# Designing an antibody Fv against an acyl carrier protein

Target, an acyl carrier protein from Actinomycetota: MNRSPTMPVPTNTEVLQAIREELDAIKVPGAQEATEDQTWQDLDVDSLDLVELVKALEDRFGVAIADGRLKAIKTVGDAVALVQELAAEGAVA

Starting Fv, numbered sequentially along each chain: VH: QVQLVQSGAEVKKPGASVKVSCKASGYTFTSYSMHWVRQAPGQGLEWMGYIFPAVGNTKYNEKFKGKATMTSDTSASTAYMELSSLRSDDTAVYYCARYRVSGPIAFDYWGQGTTVTVSS VL: DIVMTQSPSTLSASVGDRVTITCKASQSDDLFLAWYQQKPGKAPKLLISDASTLASGVPSRFSGSGSGTEFTLTISSLQPDDFATYFCQQSSAYPYTFGQGTKLEIK

This is the structural model for those sequences.
């Protein structure tokens, strides 16, 4: 019932798998094989898709990703790192 | 209070290596990425990259890949940056800085800087 | 890389003057823009985050504004303590980049 507000920082595997699931949900070919070094262009993810992915990550991990952060998220790995960093900052807030 | 205390000045010859430390106190070390910024004599500031201690991942400015290696020791709340194959144009002051990824988004605390001088 | 260009490079002004420093980005319309003050031999000090948010302990004579690719730092009434070099910095895209600096000299 009472969830701890100090959740551990999600692992690379946890965030990567969440990204793969969201890419699959929006019908990106090869979603389940996505790797951290792939760009959104490599995956044919457009700006609307990226916004949807970001919202899904916010909801799943309880983080807030400001709209201006999207330009810093060029690869799948950038998204993984940002989620982890935001979670870590939120854990001390 | 947040404090970043860096190791002392270094004088090195070309081809040597140097390892600069940045000891953090007054906050949870693993909750923030630690960035490195250099300032060559009479010049502006140049972002080198970061380490995120909770995971150990790094990101480098492409200019410094192969030159800089960033590590951390979470038990000592200390970040390190090693510079290899030093050349005279690596002479600079090197700063560590704590970075916020949520508001306020900025380098909110800086170390005092470590002067690295490379001369023959 | 996003190139941050400051103007002017050097500014001379008298105590009590209103001064404005500009910072222009080569691209991007959604920058996380910060301003720093650096005095000789010292580390930079955060003044402004998110283009306009004053950092804790910074005097209210400092203000920031701007959006898109153009930003300004304003000192409403220049004080002797304001002699320093000022840098803008973006952290919206890797690599993070700084402006080349503006040296503020007090007459």
């Amino acid at each position: 019932m009472n969830r701890s507000p100090t959740m551990p920082v999600p692992t690379n595997t946890e965030v990567l798998q969440a990204i793969r699931e969201e890419l699959d949900a929006i019908k990106v070919p090869g979603a389940q094989e996505a790797t951290e070094d792939q760009t959104w262009q490599d995956l044919d993810v457009d700006s609307l898709d990226l916004v949807e992915l970001v919202k899904a990550l916010e909801d799943r991990f309880g983080v807030a990703i400001a709209d201006g952060r999207l330009k810093a998220i060029k690869t799948v790995g950038d998204a993984v790192a940002l989620v982890q960093e935001l979670a870590a900052e939120g854990a001390v807030a | 209070q947040v404090q970043l205390v860096q190791s002392g000045a270094e004088v090195k010859k070309p081809g040597a290596s140097v390892k600069v430390s940045c000891k953090a106190s007054g906050y949870t070390f693993t909750s923030y990425s630690m960035h490195w910024v250099r300032q060559a004599p009479g010049q502006g500031l140049e972002w080198m990259g970061y380490i995120f201690p909770a995971v150990g991942n790094t990101k480098y400015n492409e200019k410094f890949k192969g030159k800089a290696t960033m590590t951390s020791d979470t038990s000592a709340s200390t970040a390190y940056m090693e510079l290899s194959s030093l050349r005279s144009d690596d002479t600079a002051v090197y700063y560590c800085a704590r970075y916020r990824v949520s508001g306020p988004i900025a380098f909110d605390y800086w170390g005092q800087g470590t002067t690295v001088t490379v001369s023959s | 890389d996003i190139v941050m260009t400051q103007s002017p490079s050097t500014l001379s002004a008298s105590v009590g003057d209103r001064v404005t420093i500009t910072c222009k980005a080569s691209q991007s319309d959604d920058l996380f823009l910060a301003w720093y003050q650096q005095k000789p031999g010292k580390a930079p000090k955060l003044l402004i985050s998110d283009a306009s948010t004053l950092a804790s302990g910074v005097p209210s004579r400092f203000s920031g504004s701007g959006s898109g690719t153009e930003f300004t730092l304003t000192i409403s009434s220049l004080q002797p303590d304001d002699f320093a070099t000022y840098f803008c910095q973006q952290s919206s895209a890797y690599p993070y980049t700084f402006g080349q600096g503006t040296k503020l000299e007090i007459k």

All structures here, and all verdicts on whether binding rises, falls or holds, are computed rather than measured.

## Glu85 and the interface edges

If we change H:tyrosine 50 to arginine and L:serine 92 to glycine, does binding go down? (H: and L: mark the binder's heavy and light chains; target residues have no prefix.)

Prediction: Yes, it drops. H:Tyr50 trades its hydrogen bond and packing with Glu85 for a salt bridge, while L:Gly92 loses the backbone bond to Ala72. Either mutation could be responsible, and the starting design remains the incumbent.

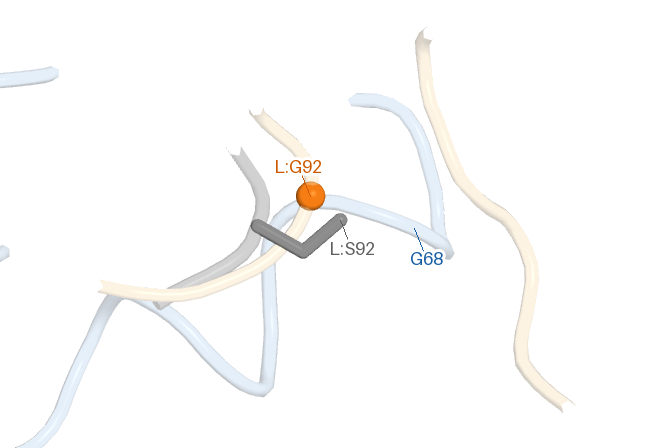
L:serine 92 to glycine beside Gly68, with the old side chain gray, the new orange and the target blue. The close-ups each come from a single predicted structure, whose polar contacts are dashed; the text follows the consensus of the predictions, so the two can differ.

Does the mutant with H:valine 55 to histidine and L:aspartate 30 to glutamine gain or lose affinity?

Prediction: It loses a great deal, and cannot be placed reliably on the target. H:Val55 only grazes Asn12 and Gln84, as L:Asp30 does Gly68 and Lys71, so the old contacts do not explain the loss.

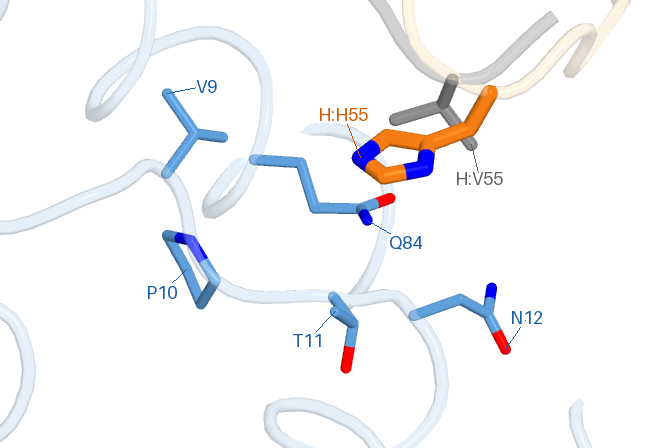
H:valine 55 to histidine near Val9, Asn12 and Gln84.

Do H:threonine 28 to tyrosine, H:threonine 30 to valine and H:tyrosine 50 to glycine together hurt or help binding?

Prediction: They hurt badly, leaving no trustworthy bound structure. Glycine removes the ring and hydroxyl that meet Glu85, a plausible cause, though H:Thr28, which rests against Val92, and H:Thr30 change too.

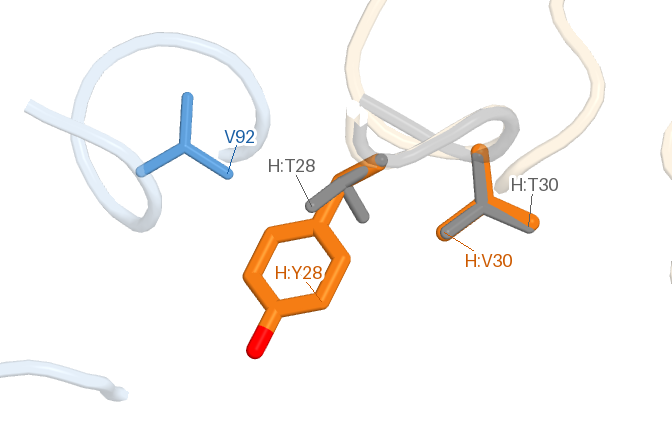
H:threonine 28 to tyrosine and H:threonine 30 to valine near Val92, overlaid on the incumbent's pose.

What is the call on H:serine 102 to asparagine, L:serine 28 to proline and L:serine 92 to valine: keep, cut or indifferent?

Prediction: Cut; binding worsens sharply. H:Asn102 still reaches Glu89 and L:Val92 keeps the backbone bond to Ala72, but L:Pro28 lets go of Lys71. The H:Tyr50 hydrogen bond to Glu85 and the H:Arg100 salt bridge to Glu89 also disappear, suggesting a wider disturbance.

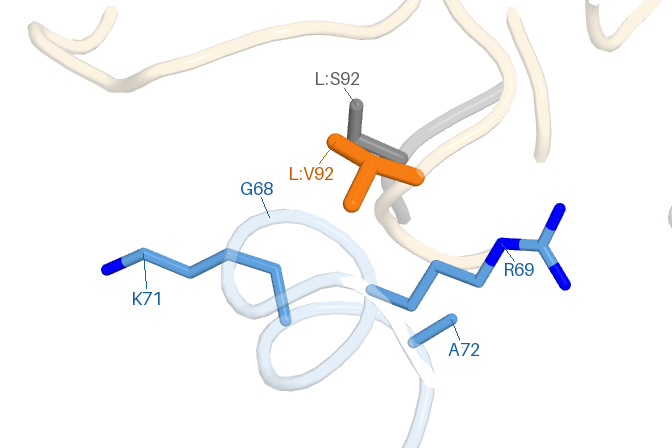
L:serine 92 to valine among Gly68, Arg69, Lys71 and Ala72.

## The heavy chain along the Asp78 to Glu89 helix

True or false: would changing H:phenylalanine 52 to leucine outperform the incumbent?

Prediction: True, and this mutant becomes the incumbent. Leucine covers Gln84, Glu85 and Ala88 as the ring does. H:Thr28 leaves Val92, but H:Ser31 gains a backbone bond to Glu89, H:Ser33 bonds to Glu85 and H:Ala54 meets Val9. The smaller side chain may let neighbouring residues settle closer.

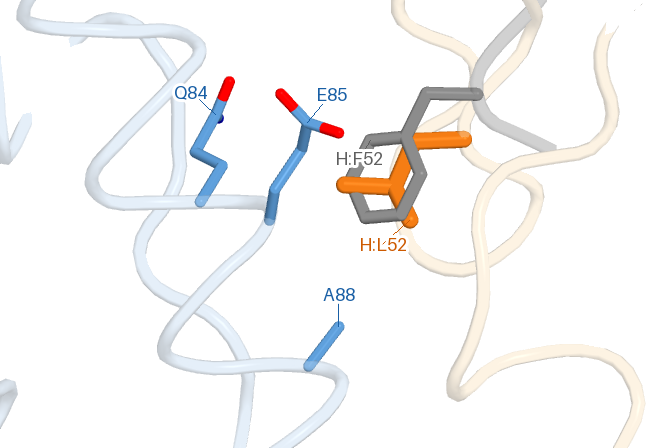
H:phenylalanine 52 to leucine against Gln84, Glu85 and Ala88.

Is H:lysine 59 to serine expected to increase affinity?

Prediction: No; a large decrease is expected, and the binding orientation becomes uncertain. H:Lys59 forms a salt bridge with Asp78 that short, neutral serine cannot replace. With nothing else mutated, that charge pair looks like an anchor.

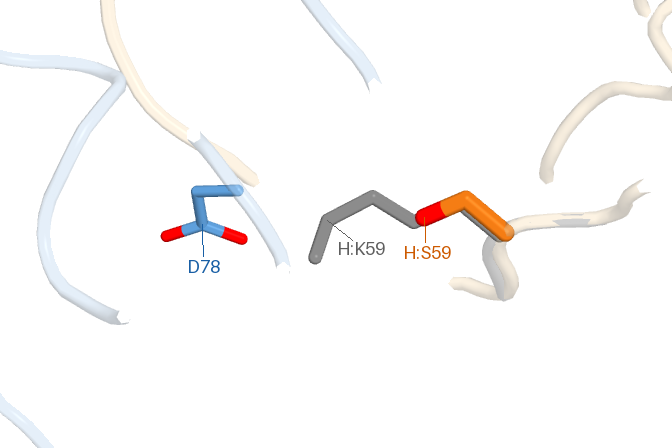
H:lysine 59 to serine near Asp78, overlaid on the incumbent's pose.

If we introduce H:tyrosine 32 to histidine, H:asparagine 57 to arginine and H:isoleucine 105 to tyrosine, does binding go down?

Prediction: No, it goes up, and all three mutations carry forward. H:Arg57 keeps asparagine's hydrogen bond to Gln84, adds another to Asn12, forms a salt bridge with Glu36 and lies across Val80 and Ala81. H:His32 preserves packing against Glu89, and H:Tyr105 only skims the target. Arginine's reach and charge are the likeliest explanation, though this mutant does not isolate them.

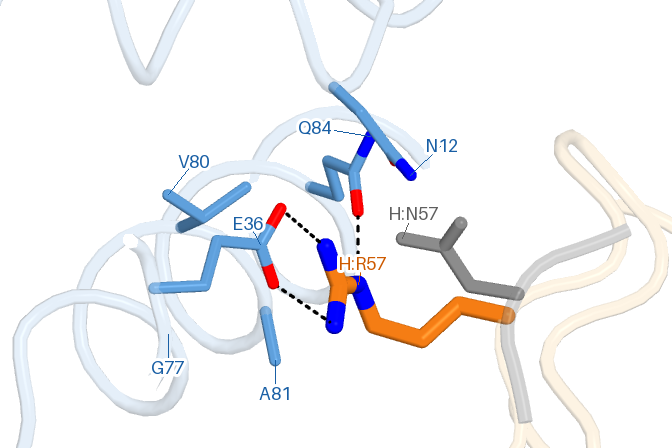
H:asparagine 57 to arginine among Asn12, Glu36, Val80, Ala81 and Gln84.

## Around Arg69 and Glu89

Does the H:valine 101 to lysine mutant gain or lose affinity?

Prediction: It loses affinity. Lysine adds a salt bridge to Glu85 and reaches Leu82, but gives up valine's packing against Leu86 and Glu89. H:Tyr50 also stops packing against Glu85. A compact hydrophobic fit seems worth more here than an extra charge pair.

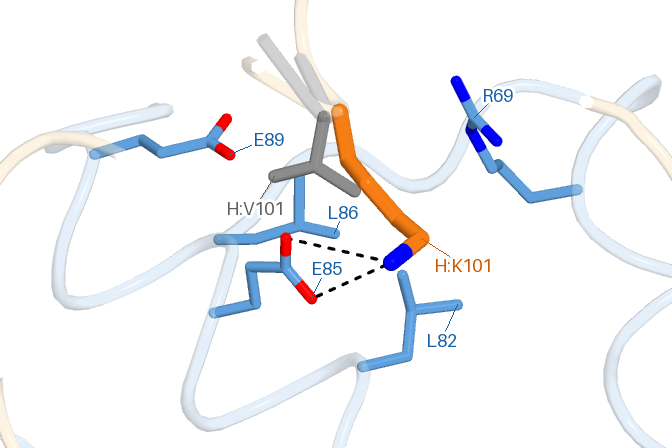
H:valine 101 to lysine among Arg69, Leu82, Glu85, Leu86 and Glu89.

Keep, cut or indifferent: L:serine 91 to glycine with L:tyrosine 94 to leucine?

Prediction: Cut; binding is far worse, and no dependable complex emerges. In the incumbent, the L:Ser91 backbone bonds to Arg69 and L:Tyr94 leans on Ala72. Glycine may loosen the loop, or leucine may substitute poorly for the ring.

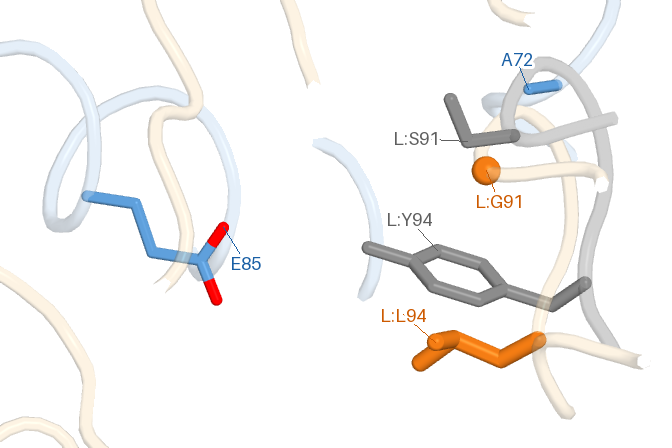
L:tyrosine 94 to leucine and L:serine 91 to glycine, with Ala72 and Glu85.

True or false: would H:arginine 100 to threonine with H:serine 102 to aspartate beat the incumbent?

Prediction: False, the two would tie, so the incumbent stays. Either residue at H:100 scarcely reaches Glu89. H:Asp102 keeps the backbone bond to Glu89 but replaces serine's side-chain bond with a nearby like charge. New packing against Leu86 and Glu89 may offset that repulsion.

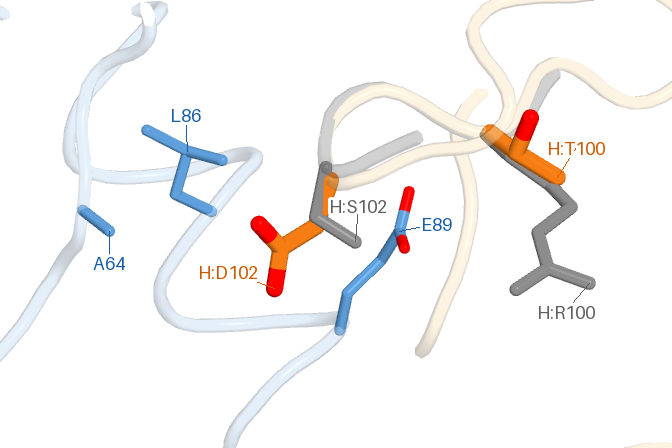
H:serine 102 to aspartate and H:arginine 100 to threonine, with Ala64, Leu86 and Glu89.

Are H:threonine 30 to phenylalanine, L:leucine 31 to tyrosine and L:serine 92 to tryptophan expected to increase affinity?

Prediction: No; a steep decrease is expected. L:Trp92 retains serine's contacts and H:Phe30 stays peripheral, but L:Tyr31 loses Lys71. Hydrogen bonds from L:Asp29 to Lys71 and L:Tyr96 to Arg69 vanish, as does L:Tyr94's contact with Ala72. The added bulk may displace the light-chain loops.

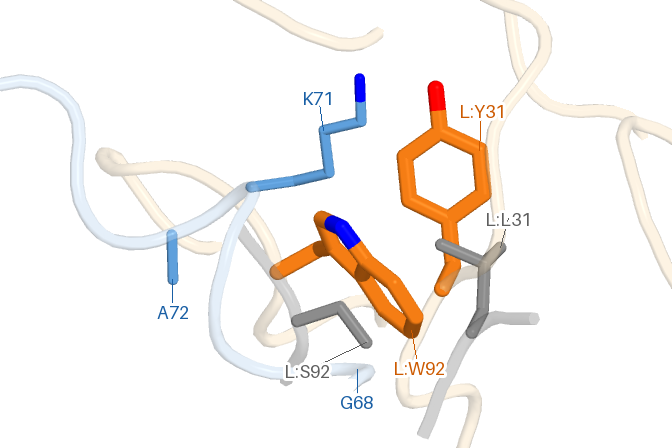
L:serine 92 to tryptophan and L:leucine 31 to tyrosine, with Gly68, Lys71 and Ala72.

If we introduce H:tyrosine 99 to phenylalanine, H:arginine 100 to threonine and H:tyrosine 105 to lysine, does binding go down?

Prediction: No, it holds about steady, and the incumbent stays. Lacking a hydroxyl, H:Phe99 loses the hydrogen bond to Arg69, while H:100 and H:105 remain marginal contacts. That bond appears dispensable in this combination.

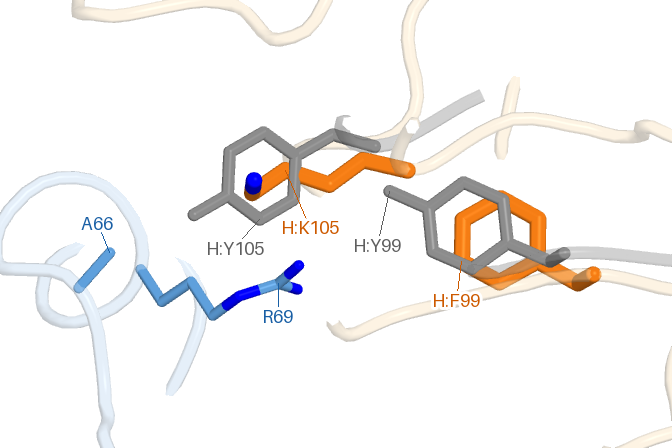
H:tyrosine 99 to phenylalanine and H:tyrosine 105 to lysine, with Ala66 and Arg69.

## The acidic side chains of Glu36 and Glu85

Does the H:arginine 57 to threonine mutant gain or lose affinity?

Prediction: It loses affinity. Threonine bonds only to Gln84, like the original asparagine, giving up Asn12, Glu36, Val80 and Ala81. This single mutation supports the inference that arginine's extra contacts matter.

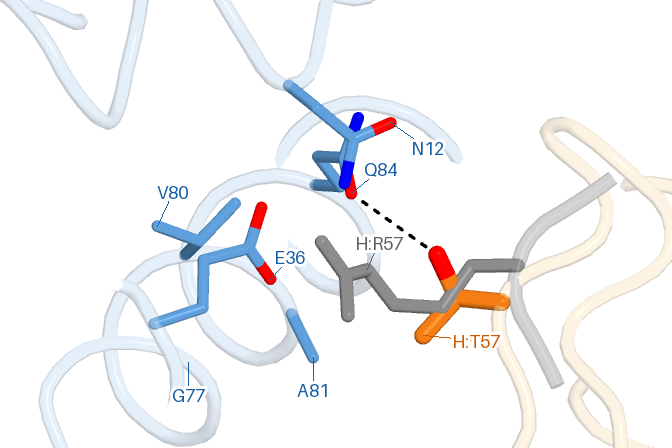
H:arginine 57 to threonine among Asn12, Glu36, Val80, Ala81 and Gln84.

Do H:serine 31 to glycine and H:serine 33 to lysine hurt or help?

Prediction: They hurt severely. H:Lys33 gains a salt bridge to Glu85, but H:Gly31 loses Val92, H:Tyr50 and H:Val55 lose packing, and the bridge from H:Lys59 to Asp78 breaks. Fitting lysine in may disturb more valuable contacts, although glycine could share the blame.

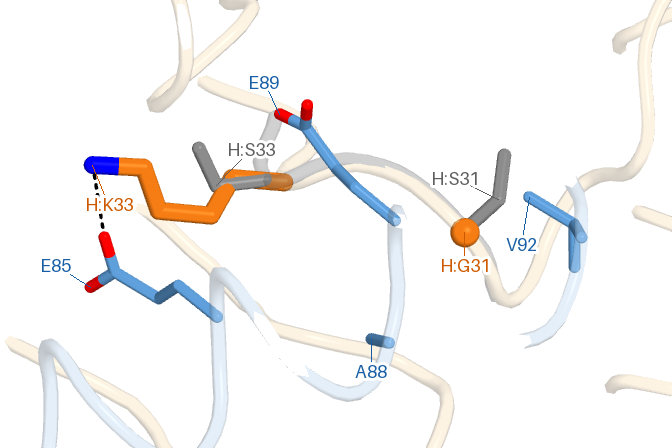
H:serine 31 to glycine and H:serine 33 to lysine, with Glu85, Ala88, Glu89 and Val92.

## The Lys71 patch and the target's tail

What is the call on L:serine 92 to arginine: keep, cut or indifferent?

Prediction: Cut; binding worsens. Arginine puts a positive charge beside Lys71 and loses the backbone bond to Ala72, while L:Asp29, L:Leu31 and L:Tyr94 also lose contacts. Repulsion and crowding are both plausible causes.

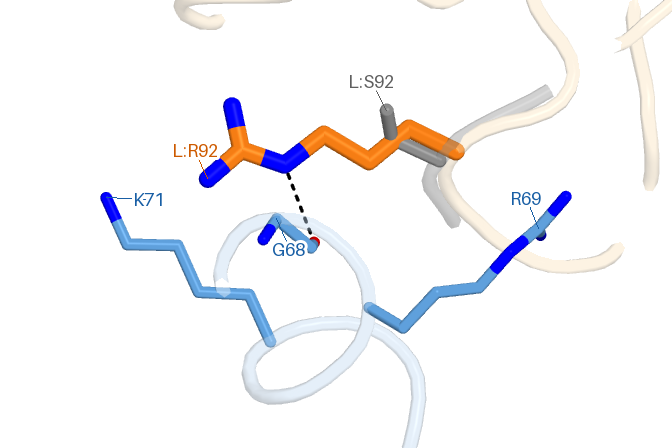
L:serine 92 to arginine beside Gly68, Arg69 and Lys71.

True or false: would H:serine 31 to asparagine with H:tyrosine 105 to phenylalanine outperform the incumbent?

Prediction: False, they would finish about level, so the incumbent stays. H:Asn31 keeps the backbone bond to Glu89 and trades packing against Val92 for a hydrogen bond to Ala88's backbone. H:Phe105 settles against Arg69. Gains and losses seem to cancel.

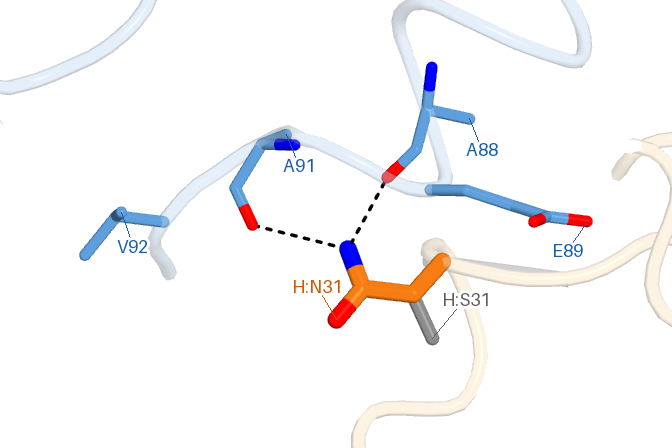
H:serine 31 to asparagine near Ala88, Glu89, Ala91 and Val92.

Is H:serine 31 to asparagine with L:alanine 93 to aspartate expected to increase affinity?

Prediction: Yes, an increase is expected, and both mutations are kept. Where alanine makes only glancing contact, L:Asp93 lies against Lys71 and forms a salt bridge with Lys74. H:Asn31 holds Glu89 but loses Val92, and L:Ser92 loses its backbone bond to Ala72. Since H:Asn31 also appears in the preceding tie, aspartate is the likelier contributor, though it is never tested alone.

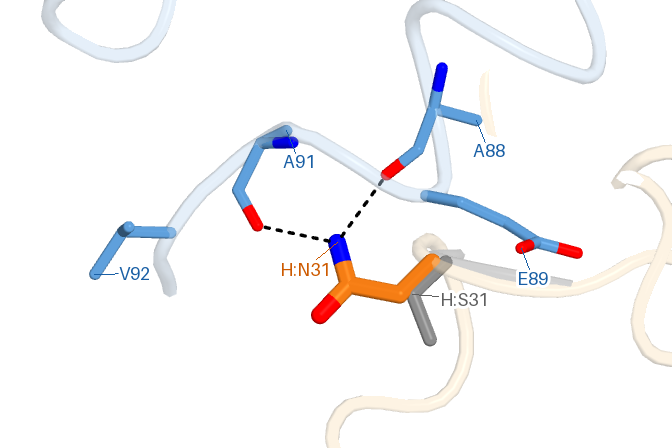
H:serine 31 to asparagine, shown with Ala88, Glu89, Ala91 and Val92.

## What this target wants

The best design carries H:Asn31, H:His32, H:Leu52, H:Arg57, H:Tyr105 and L:Asp93. It is predicted to bind far better than the starting Fv, with a confidently modelled interface.

Final sequence: VH: QVQLVQSGAEVKKPGASVKVSCKASGYTFTNHSMHWVRQAPGQGLEWMGYILPAVGRTKYNEKFKGKATMTSDTSASTAYMELSSLRSDDTAVYYCARYRVSGPYAFDYWGQGTTVTVSS VL: DIVMTQSPSTLSASVGDRVTITCKASQSDDLFLAWYQQKPGKAPKLLISDASTLASGVPSRFSGSGSGTEFTLTISSLQPDDFATYFCQQSSDYPYTFGQGTKLEIK

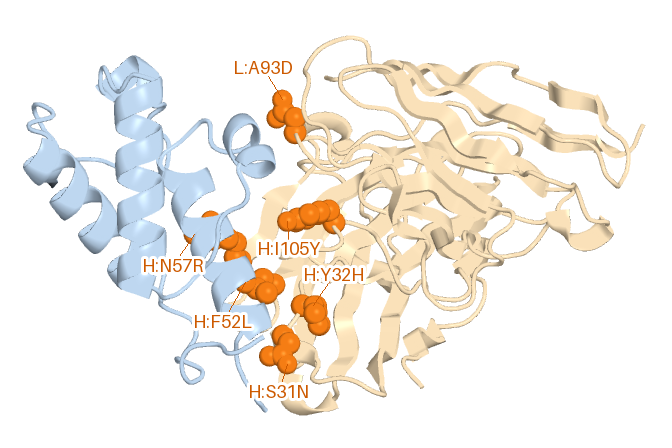
The final complex, with the target pale blue, the binder pale orange and side chains that differ from the start as orange spheres.

The predictions favor long, positive side chains at H:57 and H:59, facing Glu36 and Asp78, and modest hydrophobic ones along the helix, with leucine at H:52 and valine at H:101. On the light chain, they favor serine at L:92 and probably an acid at L:93, facing Lys74. H:Tyr50, L:Ser91 and L:Tyr94 look worth preserving, though that evidence comes only from combined mutations. H:100 and H:105 appear tolerant of change.

The predictions disfavor bulk or positive charge at L:92, beside Lys71. They also discourage chasing Glu85 with new positive residues: mutants bearing one at H:33, H:50 or H:101 all form the salt bridge, yet all are predicted to bind worse. A new charge pair seems to pay when the surrounding packing largely survives.